A binder for this site on NHL-repeat-containing protein 4 faced a mixed chemical problem. The surface was made of strands and loops, with nonpolar side chains lying among backbone amides, polar groups and charges. Covering nonpolar surface is generally favorable, but each polar group stripped of water along the way needs a new partner.

Target sequence: MLGLEGPCWVGPGPDGGLAVSEEFGDVRLFGSARQPLGSLGGWTGHTFGCPAGICSNSEGNVIVADEQRRQVTLFPRAGPPICLVSEGLGQPLGVACAPQGQLLVADAKDNSIKVYQGLKELA

Starting binder, a 124-residue nanobody: EVQLVESGGGVVQPGRSLRLSCAASGFTVSYYGMHWVRQAPGKGLEWIGNIYFFGNTEYNPSLKSLVTISRDDSTNTLYLQMNSLRAEDTAIYYCARGKDALTPADNSLDFAYWGKGTLVTVSS

A model of the two together, with the target as the first chain:
């Protein structure tokens, strides 16, 4: 039992685990055996507005859309969070890593899929 | 305050090589898409290439064999190596910072910050 409350998004976490976005909250982390591991906010000091969709890149870094802050942030395995996209987003909800190093962002404000270059290619 | 300062330009003979530097301050160079762009006399801007957060690079196909972009995160500096220079490579060379770590797929030269440029003149 993961002990989750409210609407949430689920995606890949570090080291084969899970990451769970909680509405108006943090992104909780769970290990491969579903053991609690804390949160991205707790690990990094990052403050979310409304975390939503989650994906990972080919290096296993966690990528999170923030609906309220209108940003997509990469959380590396080590080091500070990196803002991947902060301009041109209205309501970013879904994110996905596509082949060829693309980030896809589903933006509910204008019902579009926005495409960005510069992630590493998937193996 | 975000600043980009290019250096290393000057007069060079055809066939020689030159390395340009771009010293960045006010931000960490590896956290943004970093680009080189040039403008030949009387011409428009020509994108040379960029380096992304992960160190992967992308180049203008017409210049790919002649240029290499690198960066040194310890000195917060971007580099452009140019080889086998020709008179047509005479231009003002700019470094520029993208708006974010990633670049929209419908790309343009609409970068957030630009350096002042450094002049490279290739002449005998």
């Amino acid at each position: 039992m993961l002990g989750l409350e409210g609407p949430c998004w689920v995606g890949p976490g570090p080291d084969g685990g899970l990451a769970v976005s909680e509405e108006f909250g943090d992104v909780r982390l769970f290990g491969s055996a579903r053991q609690p591991l804390g949160s991205l906010g707790g690990w990094t000091g990052h403050t979310f507005g409304c975390p939503a969709g989650i994906c990972s890149n080919s290096e296993g870094n966690v990528i999170v859309a923030d609906e309220q802050r209108r940003q997509v942030t990469l959380f590396p395995r080590a080091g500070p969070p990196i803002c991947l996209v902060s301009e041109g987003l209205g309501q970013p909800l879904g994110v996905a890593c596509a082949p060829q190093g693309q980030l896809l962002v589903a933006d509910a404000k204008d019902n579009s899929i926005k495409v960005y270059q510069g992630l590493k290619e998937l193996a | 305050e975000v600043q980009l300062v290019e250096s290393g330009g000057g007069v060079v003979q055809p066939g020689r090589s030159l390395r340009l530097s771009c010293a960045a301050s006010g931000f960490t160079v590896s956290y943004y898409g970093m680009h080189w762009v040039r403008q030949a006399p009387g011409k428009g801007l020509e994108w040379i290439g960029n380096i992304y957060f992960f160190g992967n690079t992308e180049y203008n196909p017409s210049l790919k064999s002649l240029v290499t972009i690198s960066r040194d995160d310890s000195t917060n500096t971007l580099y452009l190596q140019m080889n086998s220079l020709r008179a047509e490579d005479t231009a003002i060379y700019y470094c520029a910072r993208g708006k974010d770590a990633l670049t929209p797929a419908d790309n343009s030269l609409d970068f957030a910050y630009w350096g002042k440029g450094t002049l490279v003149t290739v002449s005998s």

The structures and effects on binding given here were a prediction model's plausible guesses, and none was measured. Residues were numbered sequentially along each chain, not by an antibody scheme. Each mutant was built on, and compared with, the best design so far, called the incumbent.

At the start, the binder's CDR3 loop made backbone-to-backbone hydrogen bonds with target L84, V115 and Q117. Aromatic side chains from CDR1 and CDR2 rested on the surrounding surface.

## Mutant 1: F54V

There was reason to expect that F54V made binding neither stronger nor weaker. In CDR2, F54 had lain against target L74, L119 and K120, whereas the smaller valine only grazed target G118, K120 and L122. Elsewhere, binder F53 reached target L84, binder K99 formed a salt bridge with target E87, and binder A101 moved its backbone hydrogen bond from target L84 to C83. These adjustments may have offset the loss of the ring. The swap was not kept.

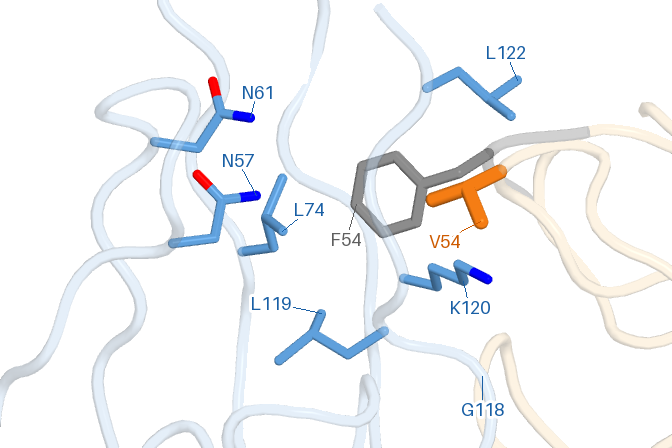
F54V near target L74, G118, L119, K120 and L122, with the old side chain in gray, the new one in orange and target residues in blue. These views use one predicted model apiece and draw its polar contacts as dashes; only those that persist from model to model count as bonds in the text.

## Mutant 2: L102K

The L102K mutant was predicted to be a far weaker binder than the incumbent. L102, in CDR3, had nestled among target L84, L103 and Y116 through L119, with its backbone bonded to target L84. With lysine, no reliable binding arrangement emerged. The likely cause was the cost of burying a charge in largely nonpolar surroundings. Leucine stayed.

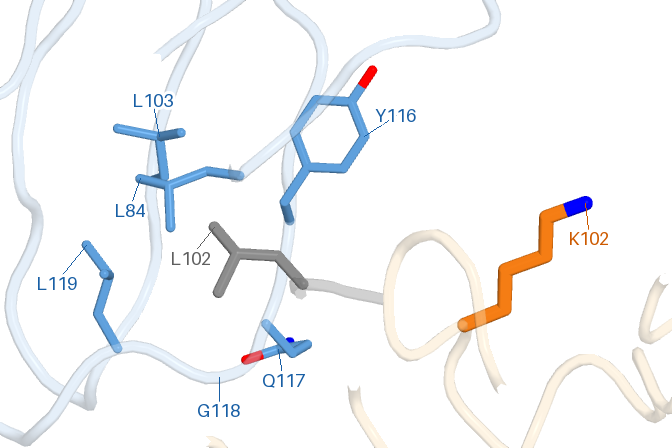
L102K laid onto the incumbent's pose, among target L84, L103 and Y116 through L119.

## Mutant 3: T103M

On a quick pass, T103M seemed binding-neutral in the prediction. Both residues at this CDR3 position held target Q117 through a backbone hydrogen bond, which may explain why little changed. Binder Y31, in CDR1, lost contact with target I82 at no evident cost. The incumbent stood.

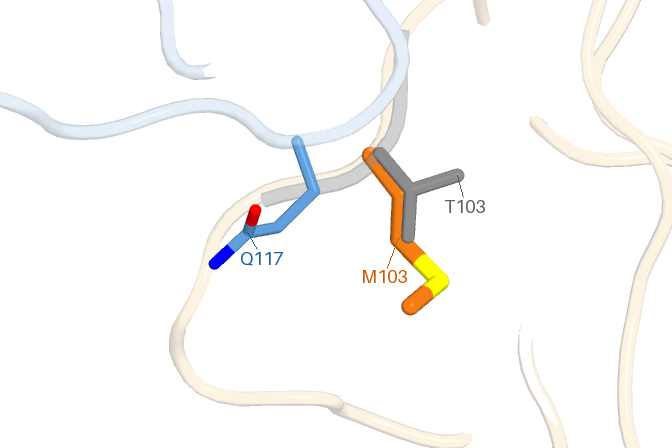
T103M beside target Q117.

## Mutant 4: D100R+A101W

The predicted binding outlook for D100R+A101W was strongly negative. In CDR3, D100 had sat against target L84, V85 and S86, hydrogen-bonding to both the backbone and side chain of that serine. Binder A101 had touched target L84 and paired with its backbone. The mutant could not be placed on the target with confidence. Two bulky residues plausibly crowded this close approach, though their effects could not be separated. Neither was kept.

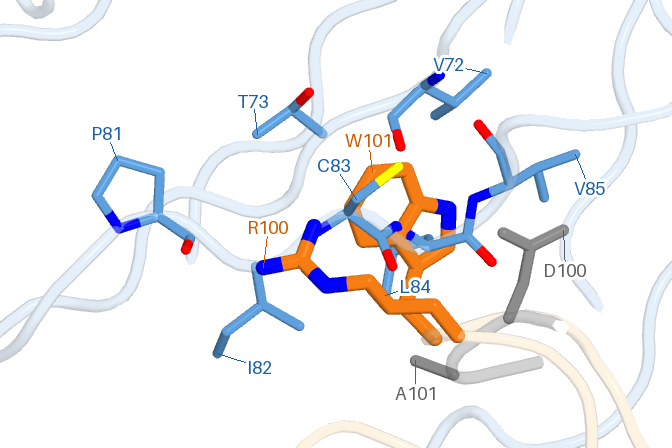
D100R+A101W laid onto the incumbent's pose, near target V72, T73 and P81 through V85.

## Mutant 5: K99N

K99N was expected to leave binding about where it had been. Asparagine at this CDR3 position leaned on target E87, as lysine had. Binder F54 gained contact with target L84 and binder D100 with target E87, while binder Y31 left target I82. The positive charge appeared dispensable despite the nearby acid, but with no gain, K99 remained.

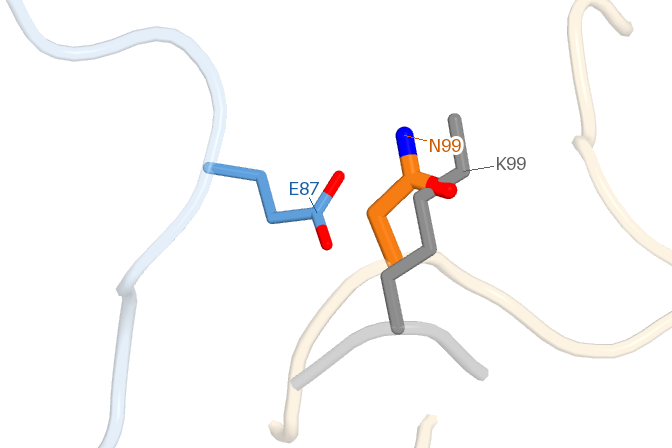
K99N beside target E87.

## Mutant 6: K99H+D100K

The K99H+D100K mutant was modelled as a much weaker binder than the incumbent. The original CDR3 pair had covered target L84 through E87, and the new pair gave no dependable pose. Lysine cannot accept hydrogen bonds as aspartate does, so losing the bonds to target S86 was a reasonable explanation, although the histidine may have contributed. Both swaps were dropped.

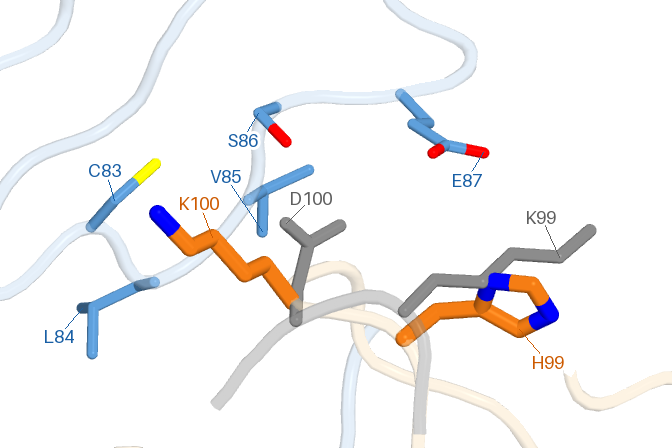
K99H+D100K laid onto the incumbent's pose, along target C83 through E87.

## Mutant 7: E58D+P104L

At first look, E58D+P104L seemed to help predicted binding. In CDR3, P104 had touched target Y116, and leucine reached target K114 as well. In CDR2, E58 had lacked a steady partner, and aspartate just brushed target Q117. Binder D100 also gained contact with target E87, while binder Y31 lost target I82. Leucine can pack against both a tyrosine ring and the carbon stem of a lysine, but neither swap was tested alone, so the credit belonged to the pair. This mutant became the incumbent.

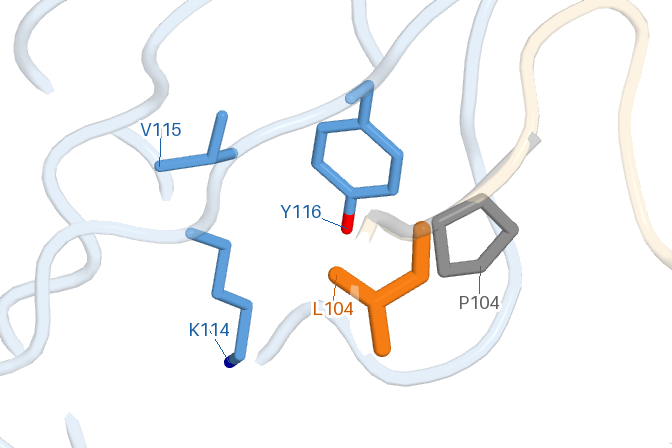
P104L beside target K114, V115 and Y116.

## Mutant 8: D100H

For D100H, the computed binding outlook was sharply negative. In the incumbent, D100 hydrogen-bonded to the backbone of target S86 and E87 and to the serine side chain. Histidine left the binder without a credible placement. A compact carboxylate can accept several hydrogen bonds at once, an arrangement that an imidazole ring probably could not reproduce. Changing this position alone was enough to upset the modelled complex, and D100 stayed.

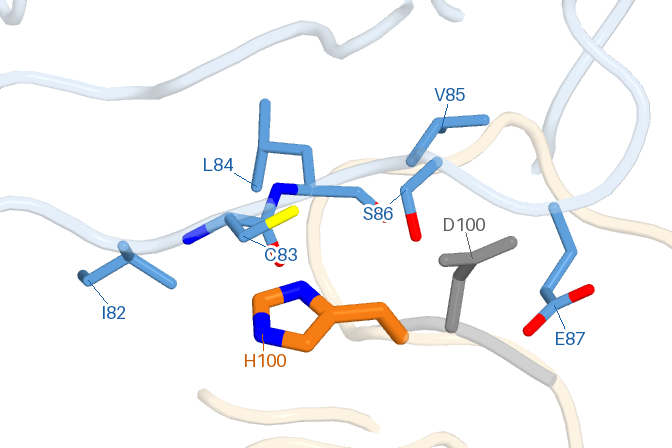
D100H laid onto the incumbent's pose, along target I82 through E87.

## Mutant 9: T103Q

There was reason to expect that T103Q made binding stronger. The backbone hydrogen bond to target Q117 persisted and no new contact appeared, so the contacts did not explain the gain. A flexible side chain with a polar tip may simply have suited the surroundings. Q103 was carried forward alongside D58 and L104.

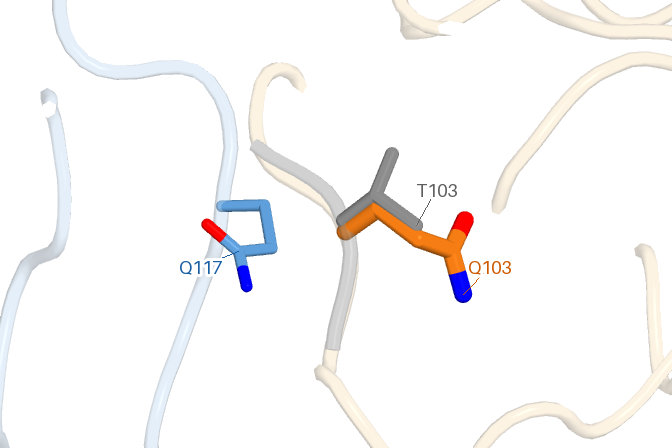
T103Q beside target Q117.

## Mutant 10: F53G+K99R

The F53G+K99R mutant was computed to bind far more weakly than the incumbent. Glycine gave up the contact between F53, in CDR2, and target I82, while arginine stayed against target E87 and added a salt bridge. Binder F54 picked up target I82, but binder D100 and A101 lost their packing with target E87 and L84, respectively. Glycine may have loosened CDR2, or arginine may have displaced its CDR3 neighbors. In either case, a new salt bridge did not guarantee a better design, and the pair was discarded.

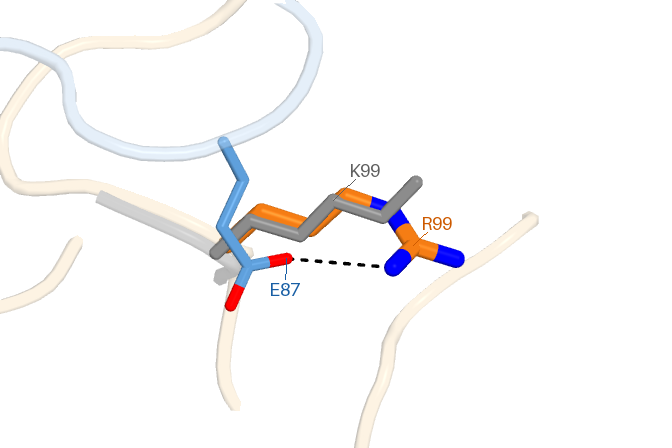
K99R beside target E87.

## Mutant 11: F53M

In brief, F53M looked neutral for predicted binding. Methionine rested on target I82 as phenylalanine had, suggesting that a nonpolar chain could serve here as well as an aromatic ring. The incumbent was unchanged.

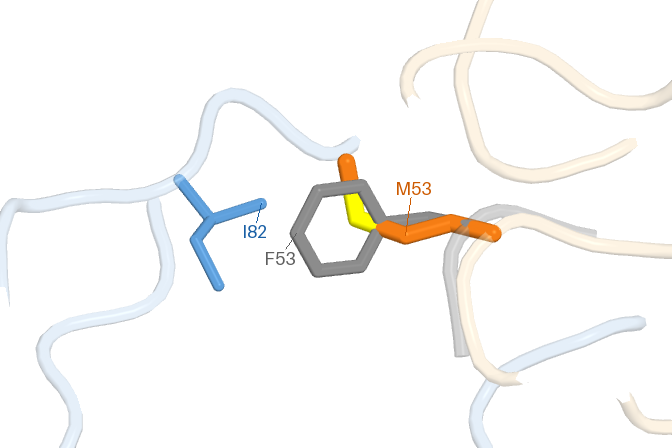
F53M beside target I82.

## Mutant 12: Q103V+L104F

The modelled binding outlook for Q103V+L104F was very unfavorable. Valine preserved the backbone bond to target Q117, and phenylalanine still met target K114 and Y116. The losses fell nearby in CDR3, where D100 no longer packed against target S86, nor A105 against target Q117. A beta-branched residue next to a large ring may have shifted the loop, but neither swap could be blamed alone. Both were set aside.

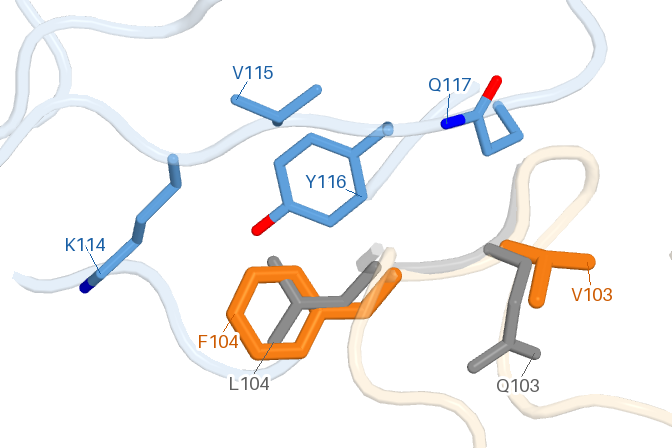
Q103V+L104F along target K114 through Q117.

## Mutant 13: D100W

D100W was expected to make binding much weaker. Aspartate had fitted against target V85, S86 and E87, and with tryptophan the prediction settled on no trustworthy complex. The large indole is a poor hydrogen-bond acceptor, so it probably matched neither the space nor the chemistry of this target loop. Histidine, lysine and arginine had likewise been larger and lacked the carboxylate. D100 was retained.

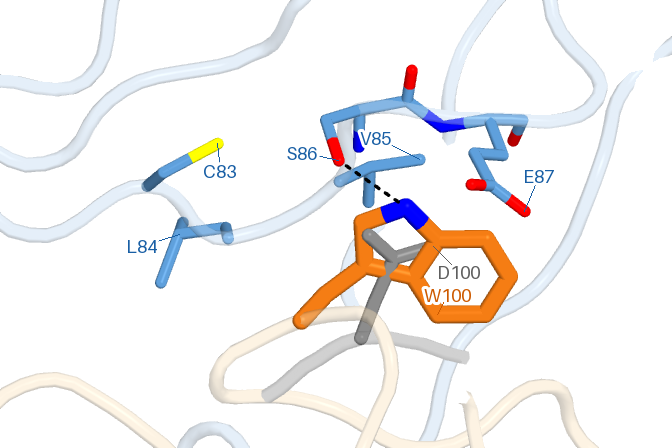
D100W laid onto the incumbent's pose, along target C83 through E87.

## Mutant 14: Q103F

The Q103F mutant was predicted to be a far weaker binder than the incumbent. Its backbone still bonded to target Q117, but binder D100 lost its packing against target E87. The ring found no packing partner on the target, so it may have been left exposed or disturbed the shape of CDR3. Glutamine stayed.

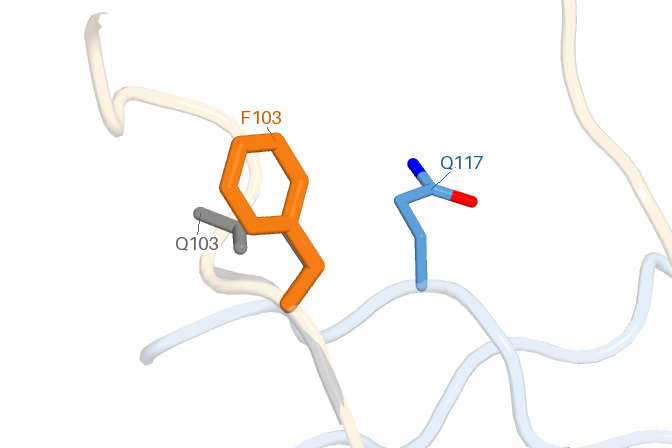
Q103F beside target Q117.

## Mutant 15: Q103L

On a quick reading of the prediction, Q103L seemed to hurt binding, though less than Q103F had. The backbone bond to target Q117 survived, and the contacts offered no explanation. Taken together, the swaps here suggested that polarity and flexibility both helped. Glutamine had both, threonine and methionine had one each, and branched or aromatic nonpolar groups fared poorly. The swap was not adopted.

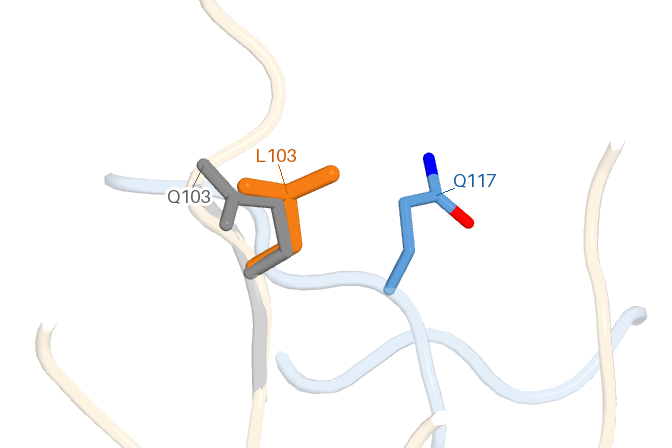
Q103L beside target Q117.

## Mutant 16: F53I

The predicted binding outlook for F53I was positive. Isoleucine only skimmed target I82, where phenylalanine had made fuller contact, so direct packing did not account for the gain. Since flexible methionine had been neutral, the compact beta-branched shape may have helped to position CDR2. This mutant became the incumbent.

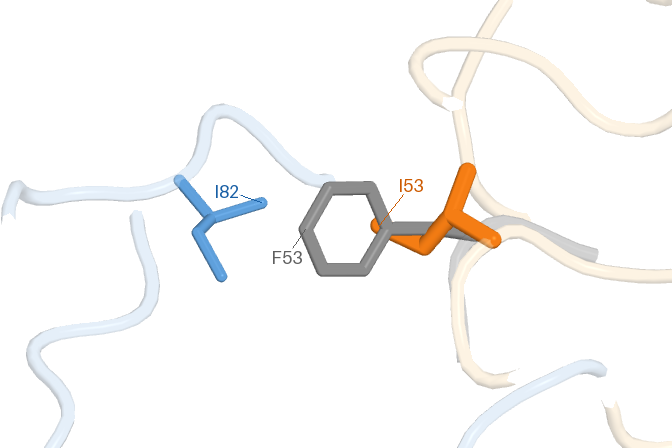
F53I beside target I82.

## What the predictions favored

The best design overall carried F53I+E58D+T103Q+P104L. It was predicted to bind far better than the starting nanobody, and its interface was modelled with confidence.

Final sequence: EVQLVESGGGVVQPGRSLRLSCAASGFTVSYYGMHWVRQAPGKGLEWIGNIYIFGNTDYNPSLKSLVTISRDDSTNTLYLQMNSLRAEDTAIYYCARGKDALQLADNSLDFAYWGKGTLVTVSS

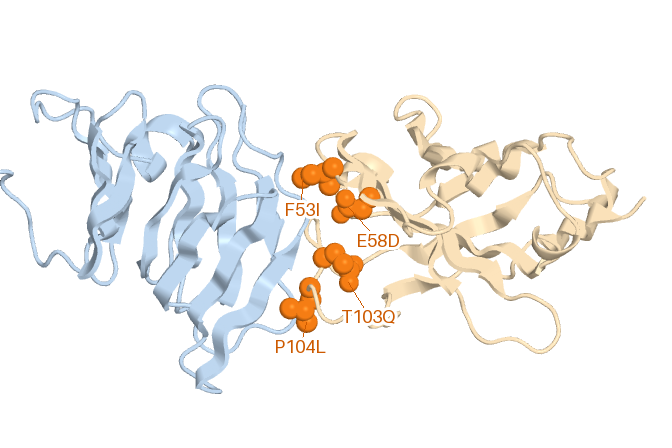
The whole final complex, with the target in pale blue, the binder in pale orange and the side chains changed by F53I+E58D+T103Q+P104L as orange spheres.

The predictions favored an interface carried by CDR3. The backbones of binder A101 and L102 paired with target L84, that of binder Q103 with target Q117, and that of binder A105 with target V115. Two binder side chains stood out. D100 supplied a small carboxylate for the target loop at S86 and E87, and L102 supplied a nonpolar group for the patch around target L84, V85, L103, Y116 and L119. Around these, the preferred binder residues were polar, flexible glutamine at 103 and leucine at 104, against target Y116, although that leucine's benefit was seen only together with E58D. Small alanine remained the safer choice at binder position 101.

CDR2 gave support, with Y52 against target Q117 and G118, F54 against target L84, L119 and K120, and N56 hydrogen-bonded to the backbone of target G118 and L119. Binder position 53 accepted several sizeable nonpolar residues and did best with isoleucine. Binder position 54 tolerated valine, and 99 did not appear to need a charge.

The predictions argued against replacing binder D100 with larger residues, putting lysine at 102, or placing leucine or phenylalanine at 103. Glycine at 53, histidine or arginine at 99, tryptophan at 101, valine at 103 and phenylalanine at 104 also called for caution, though each appeared only as half of a double swap.